# Interface edits in a minibinder against a sulfur carrier protein

The target was the molybdopterin synthase sulfur carrier subunit from unclassified Gemmatimonadaceae.

Target sequence: MTPSVKHRVQLFASWSDTLGPEVEVELPAGARVADLLETLETQAKSKSITPLPRPSVALNQRYAKPDAVLAAGDEIAIIPPVAGG

Starting binder: HEEDDEELEEEIEELLEEAEDFADDFKKKIKKNKLDPNFPEVKDVHRFYKEMIKLIKKEKDAKRKLRYLAFLLESQGKHSKKALKRARRALKR

Folding the sequences together gives this model.
Amino acid sequence: MTPSVKHRVQLFASWSDTLGPEVEVELPAGARVADLLETLETQAKSKSITPLPRPSVALNQRYAKPDAVLAAGDEIAIIPPVAGG
Amino acid sequence: HEEDDEELEEEIEELLEEAEDFADDFKKKIKKNKLDPNFPEVKDVHRFYKEMIKLIKKEKDAKRKLRYLAFLLESQGKHSKKALKRARRALKR
């Protein structure tokens, strides 16, 4: 049995409207940012048919790539993609 | 040190003011770049800036405030580049 880790995720803007300002997501240990996003997109779909913008993810106040590994205690934020900076 | 904390809070206040100024002018900047400020993705970014500013103001730990602020300034791009460099320098203290 693979251990599970509960992650607290901060949400902003339209993502927060759909799922609230903070959610808890349980994932297997060693899960990556991409796995978190898939779970959140599934949860958002169950609550609203309106598509949400594809988000960026921050780990500990730094932008993270989809293959980054999530650790227990990480501060995770789902943020809108900033166009062109 | 108490004087280090006071100096850091003054730096945070100045940098936060720059981030707020950018957020307050965001719709004007979007129009200047020939984008529609009412597009959902533009509204989402604008709300994110405002929501992050509120989060930073509520945070009581100066180092955490500065980390959130550096992230916000980074998301604002080249318009906040100098302020971001100041924030990152302050984090090394």
């Amino acid at each position: 049995m693979t251990p599970s880790v509960k992650h607290r995720v901060q949400l902003f803007a339209s993502w927060s409207d759909t799922l609230g300002p903070e959610v808890e997501v349980e994932l297997p240990a060693g899960a990556r940012v991409a796995d978190l996003l898939e779970t959140l997109e599934t949860q958002a779909k169950s609550k609203s048919i309106t598509p949400l913008p594809r988000p960026s993810v921050a780990l500990n106040q730094r932008y993270a790539k989809p293959d980054a590994v999530l650790a227990a205690g990480d501060e995770i934020a789902i943020i809108p993609p900033v166009a062109g900076g | 040190h108490e004087e280090d904390d006071e100096e850091l809070e003054e730096e945070i206040e100045e940098l936060l003011e720059e981030a707020e100024d950018f957020a307050d002018d965001f719709k004007k900047k979007i129009k200047k770049n020939k984008l529609d400020p009412n597009f959902p993705e533009v509204k989402d970014v604008h709300r994110f800036y405002k929501e992050m500013i509120k989060l930073i103001k509520k945070e009581k730990d100066a180092k955490r405030k500065l980390r959130y602020l550096a992230f916000l300034l980074e998301s604002q791009g080249k318009h906040s580049k100098k302020a971001l460099k100041r924030a990152r320098r302050a984090l090394k203290r």

All structures and binding outcomes here were predicted by computation, and none was measured.

## Variant 1

Binding-wise, the Phe71 to Arg variant was predicted to be severely impaired relative to its parent, the starting binder. On binder helix 3, Phe71 had nestled against the target's Ala58, Gln61, Arg62, Tyr63 and Ile79. The variant had no reliable pose, plausibly because a positive charge suited neither this partly nonpolar patch nor the neighboring Arg62.

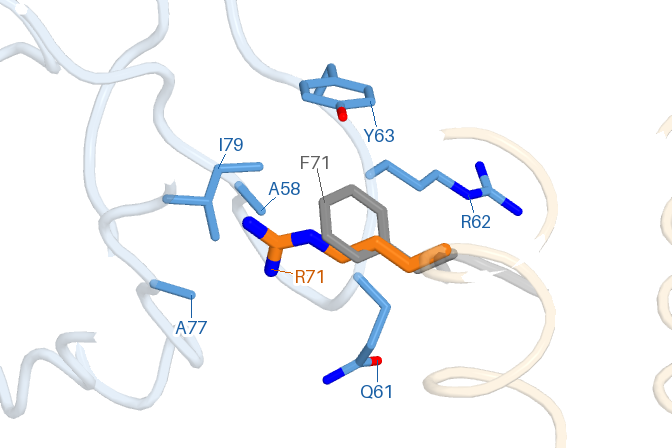
Phe71 to Arg laid onto the parent's pose, with the old side chain gray, the new one orange and target residues, including Ala58, Arg62 and Ile79, blue. Here and below, any dashes link polar atoms that lie close in one sampled model; a bond that most other predictions lack is treated as absent in the text.

## Variant 2

With Asp44 to Tyr, Glu51 to Met and Tyr68 to Glu in place, the binder was predicted to fall far below the parent. Asp44 had hydrogen-bonded to target Ser14 and Glu51 to the target's Ala13 backbone, while Tyr68 lay against target Gln61. No dependable pose emerged. Lost hydrogen bonding was a possible cause, but no edit was isolated.

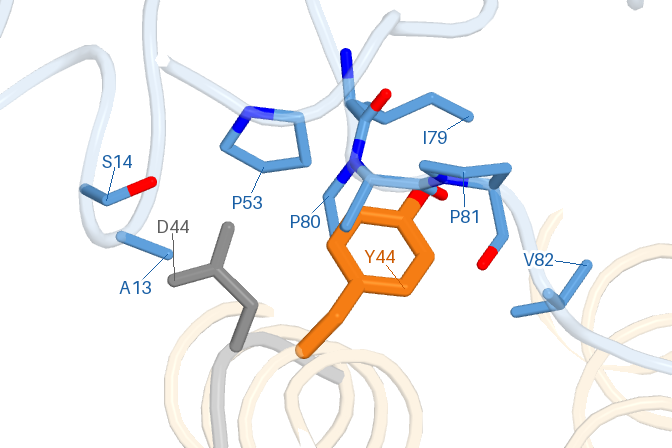
Asp44 to Tyr overlaid on the parent's pose, near target Ala13, Ser14 and Pro80.

## Variant 3

Arg67 to Leu, Tyr68 to Gly, Ser75 to Lys and Gln76 to Glu, placed in the parent, seemed unfavorable to predicted binding. Arg67 and Tyr68 had both rested on target Gln61, whereas the other two made little or no contact. The new pose was uncertain, though glycine may have both removed packing and loosened helix 3.

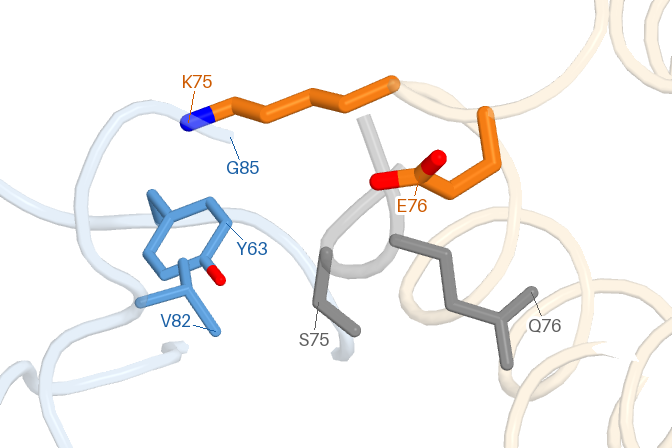
Ser75 to Lys and Gln76 to Glu on the parent's pose, with target Tyr63 and Val82.

## Variant 4

Predicted binding for the Val45 to Ile, Leu55 to His and Tyr68 to Gln variant was greatly impaired. Val45 had touched target Pro80 and Val82, Leu55 target Phe12, and Tyr68 target Gln61. The binder could not be placed reliably, so crowding at position 45 and poorer nonpolar cover for Phe12 remained guesses.

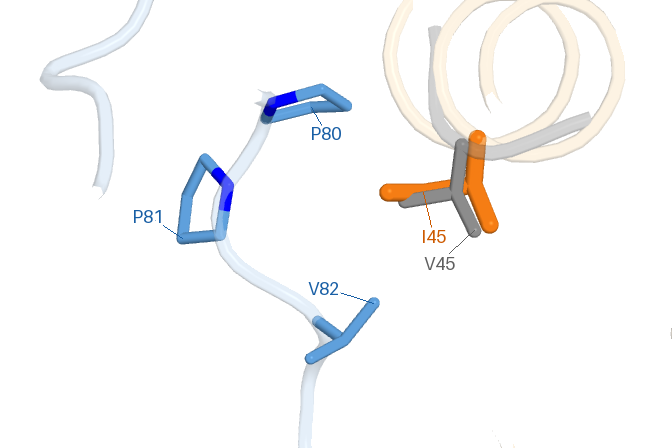
Val45 to Ile on the parent's pose, beside target Pro80, Pro81 and Val82.

## Variant 5

With Leu55 to Lys and Phe71 to Tyr in place, the binder underperformed the parent in the prediction. Leu55 had covered target Phe12, and Phe71 the patch around target Ala58 and Ile79. Burying a new charge or hydroxyl there could have been costly, although the pose was too uncertain to tell.

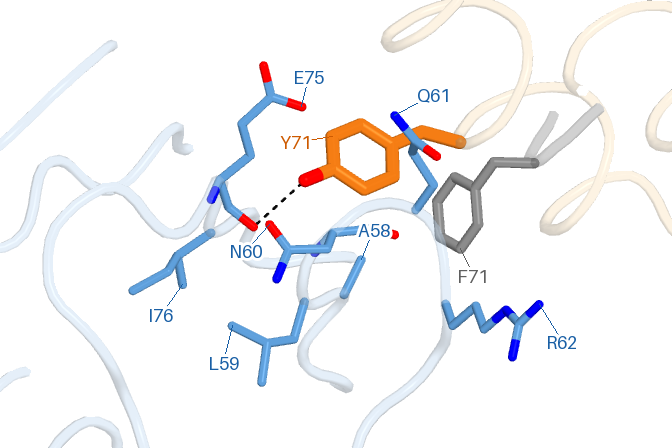
Phe71 to Tyr, with target Ala58, Gln61 and Arg62.

## Variant 6

Arg47 to Ile, Glu74 to Ala and Ser75 to Thr together appeared unfavorable to computed binding. Arg47 had formed a salt bridge with target Asp17 and a hydrogen bond to the target's Ala13 backbone. Glu74 had leaned on target Tyr63, which Ser75 only grazed. Without a trustworthy pose, the loss could not be traced to one edit.

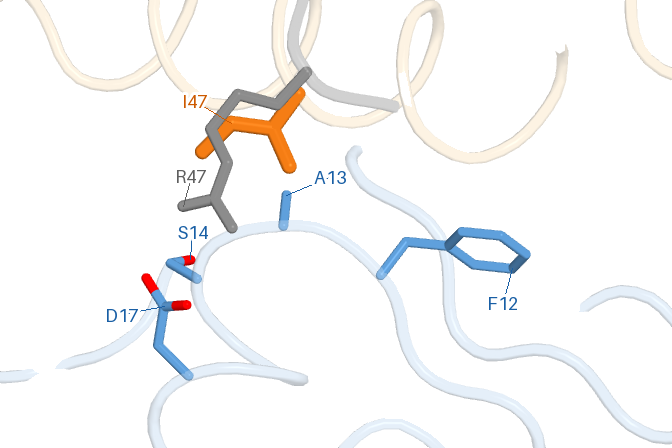
Arg47 to Ile on the parent's pose, near target Ala13 and Asp17.

## Variant 7

Binding-wise, the Arg67 to Gln and Phe71 to Arg variant was modelled as heavily impaired. Both original residues had contacted target Gln61, and their replacements yielded no convincing pose. Since Arg71 alone had caused a large drop in variant 1, it was probably enough to explain this one.

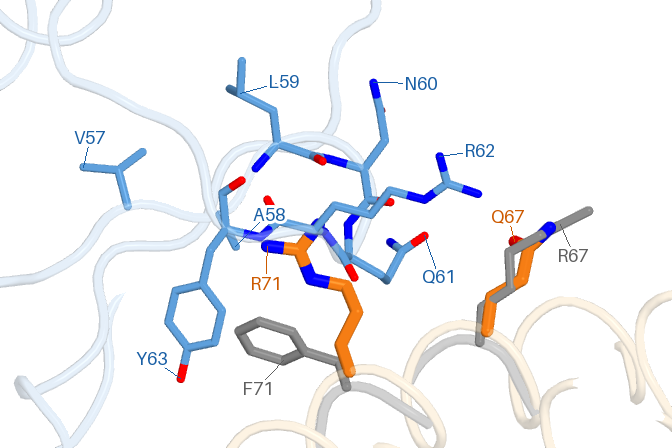
Phe71 to Arg and Arg67 to Gln on the parent's pose, with target Ala58, Gln61 and Arg62.

## Variant 8

With Glu51 to Trp, Tyr68 to Asn and Phe71 to Ile in place, the binder was expected to trail the parent badly. Glu51 had met target Phe12 and Ala13, and both aromatic rings had met target Gln61. The new arrangement was unresolved, but adding bulk on helix 2 while removing it from helix 3 may have spoiled the fit.

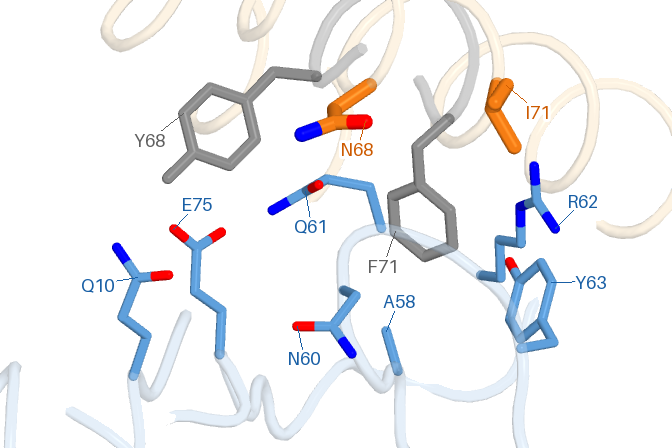
Phe71 to Ile and Tyr68 to Asn on the parent's pose, with target Gln10, Ala58 and Gln61.

## Variant 9

Phe71 to Leu, placed in the parent, seemed inconsequential for predicted binding. Leucine reached the same target residues as phenylalanine, and binder Tyr68 gained a hydrogen bond to target Gln10. This suggested that the patch needed well-fitting nonpolar bulk more than a ring. The starting binder remained the parent.

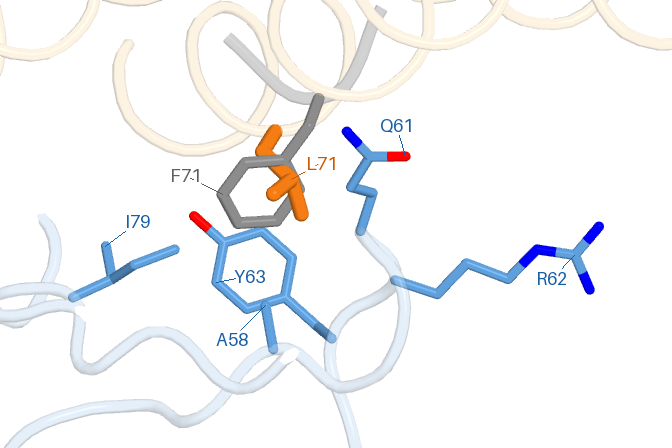
Phe71 to Leu among target Ala58, Gln61, Arg62, Tyr63 and Ile79.

## Variant 10

Predicted binding for the Pro40 to Ala, Asp44 to Glu and Arg64 to Lys variant was improved, making it the new parent. Longer by a methylene, Glu44 kept the hydrogen bonds to target Ser14 and traded packing on target Ala13 and Pro80 for Pro53. Lys64 gave up arginine's salt bridge to target Glu75, and position 40 stayed off the interface. Glutamate's reach may have helped, but it was not tested alone.

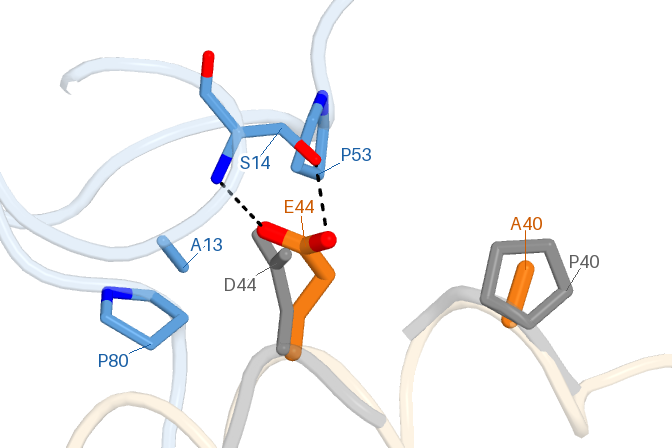
Asp44 to Glu and Pro40 to Ala, with target Ala13, Ser14, Pro53 and Pro80.

## Variant 11

With Glu44 to Val and Tyr49 to Asp in place, the binder was predicted to underperform the new parent by a wide margin. No credible pose was found. Valine's side chain could not reproduce the hydrogen bonds to target Ser14. Tyr49 had made no steady target contact, so any harm from Asp49 might have come through the binder's fold.

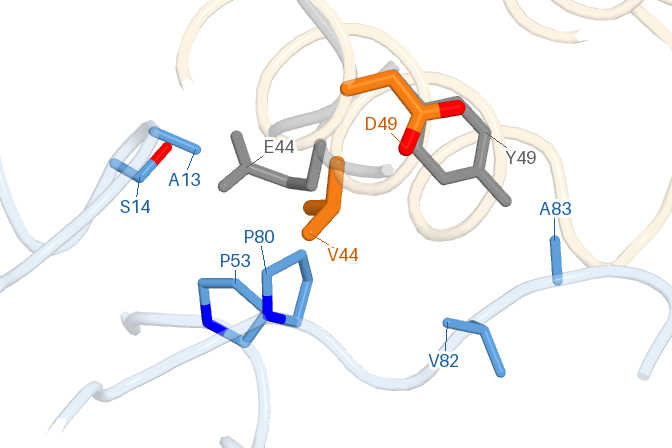
Glu44 to Val and Tyr49 to Asp on the parent's pose, near target Ser14, Pro53 and Pro80.

## Variant 12

Arg47 to Ala, Tyr49 to Phe, Tyr68 to Phe and Glu74 to Asp appeared strongly unfavorable to modelled binding. In this parent, Arg47 met target Ala13 and Asp17, Tyr68 met target Gln61, and the other two had no lasting contact. Alanine could not keep the Asp17 salt bridge, but with the pose undetermined, the size of the drop went unexplained.

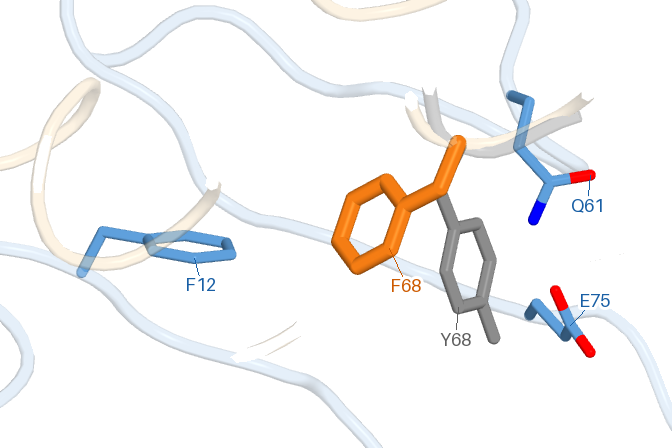
Tyr68 to Phe on the parent's pose, with target Phe12, Gln61 and Glu75.

## Variant 13

Binding-wise, the Leu35 to Asn, Glu41 to Lys, Val45 to Thr and Tyr68 to Lys variant was predicted to be improved, and all four edits were carried forward. Lys41 lay along target Pro81 and Ala83, where glutamate had made no steady contact. Thr45 kept valine's contact with target Val82, lost Pro80, and hydrogen-bonded to the backbone of Pro81 and Ala83.

Threonine offered a hydroxyl on a valine-sized frame, a natural match for exposed loop backbone. Binder loop position 35 stayed out of contact and Lys68 only brushed target Gln61, so positions 41 and 45 were the likeliest contributors, though neither was isolated.

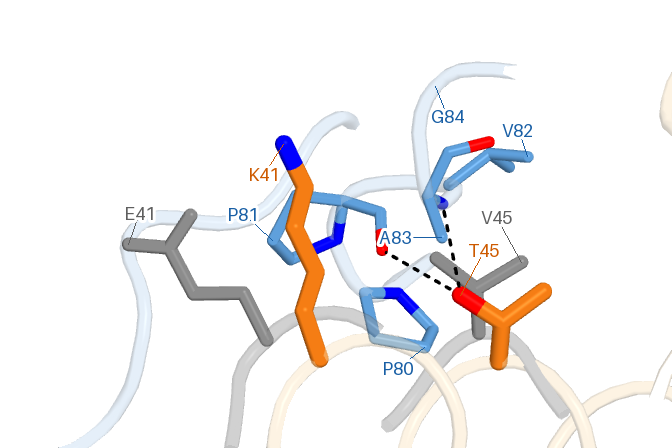
Val45 to Thr and Glu41 to Lys beside target Pro81, Val82 and Ala83.

## Variant 14

With Arg47 to Leu in place, the binder roughly matched the parent in predicted binding, and the edit was not kept. Leucine still touched target Ala13 but lost the salt bridge to Asp17. Elsewhere, binder Phe48 gained contact with target Val82, and Thr45 lost its hydrogen bond to target Pro81. The salt bridge looked dispensable here, a reason not to blame it alone for variants 6 and 12.

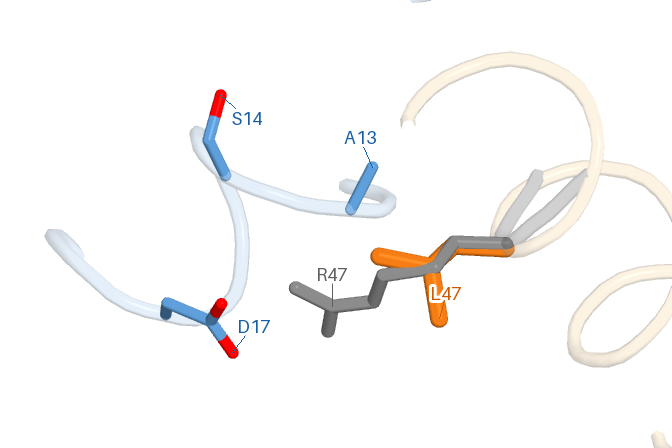
Arg47 to Leu, with target Ala13, Ser14 and Asp17.

## Variant 15

Val42 to Met and Ser75 to Leu, placed in the parent, seemed favorable to computed binding, and both were kept. Leu75 settled against target Tyr63, which serine had only skimmed, while binder Phe71 lost its contact with that ring. Met42, like valine, hardly reached target Ala83. Nonpolar cover for Tyr63 was the more apparent explanation, although the edits were not separated.

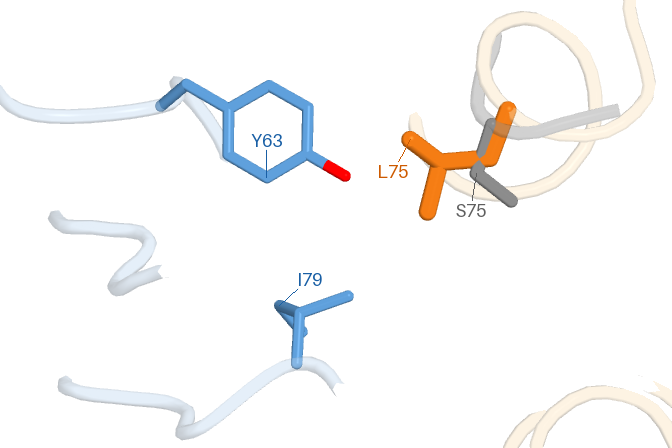
Ser75 to Leu, with target Tyr63 and Ile79.

## Variant 16

Predicted binding for the Glu51 to Pro, Lys68 to Glu and Leu75 to Ala variant was sharply impaired. Pro51 still touched target Phe12 but lost the hydrogen bond to Ala13, Glu68 stayed on target Gln61, and Ala75 scarcely reached target Tyr63. The pose shifted, costing binder Thr45 its bond to target Pro81 and binder Leu55 its contact with target Gln10. Proline may have distorted helix 2, compounding the lost packing.

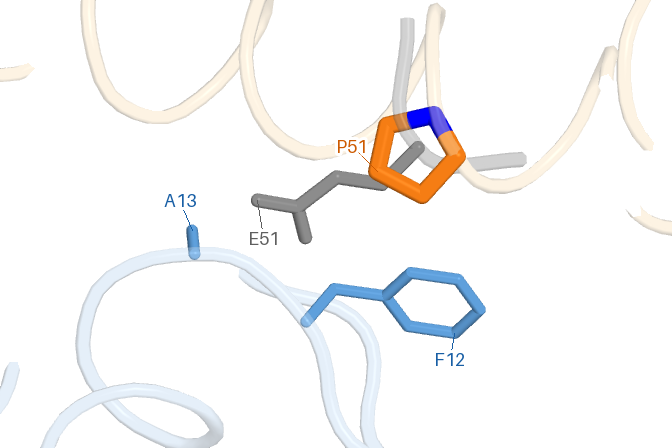
Glu51 to Pro beside target Phe12 and Ala13.

## Variant 17

With Phe48 to Met in place, the binder was predicted to outperform the parent, and the edit was kept. Methionine sat against the same target residues, Phe12, Ile79 and Pro80, while binder Thr45 lost its hydrogen bond to target Pro81. The gain belonged to this single edit, yet the contacts did not explain it. Perhaps a flexible side chain fitted the nonpolar surface better than a rigid ring.

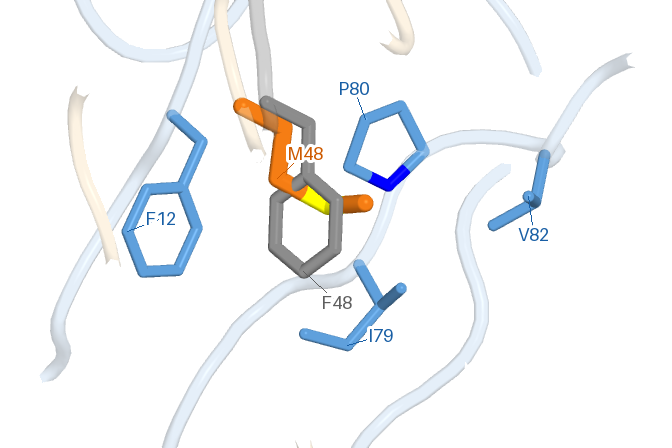
Phe48 to Met among target Phe12, Ile79, Pro80 and Val82.

## What the predictions favored

Variant 17 was the best design overall, with a confidently modelled interface and far better predicted binding than the start. It combined the edits of variants 10, 13, 15 and 17.

Final binder: HEEDDEELEEEIEELLEEAEDFADDFKKKIKKNKNDPNFAKMKETHRMYKEMIKLIKKEKDAKKKLRKLAFLLELQGKHSKKALKRARRALKR

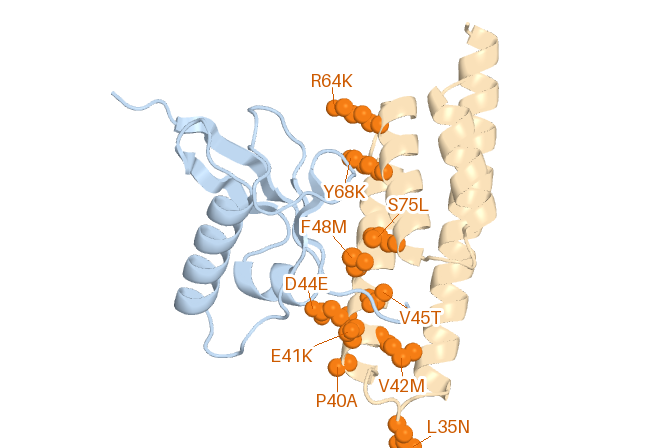
The final complex, with the target pale blue, the binder pale orange and side chains that differ from the start as orange spheres.

The predictions favored a nonpolar center. Binder Met48, Met52 and Leu55 gathered around target Phe12, with Met48 also reaching Ile79 and Pro80. On helix 3, Phe71 covered target Ala58 and Ile79, where leucine had served about equally well. In the final model it shared target Tyr63 with Leu75, while binder Arg67 and Lys68 rested on target Gln61.

Around that center, they favored side chains able to hydrogen-bond to the target's backbone: binder Glu44 to Ser14, Glu51 to Ala13 and Thr45 to Ala83. The long side chains of binder Lys41 and Met42 added packing on the loop carrying target Ala83. Salt bridges to target Asp17 and Glu75 appeared optional.

The clearest thing to avoid was arginine at binder position 71. On the weaker evidence of combined edits, the predictions also disfavored valine or tyrosine at 44, replacing Glu51 with nonpolar residues, histidine or lysine at 55, and proline or glycine within the contacting helices.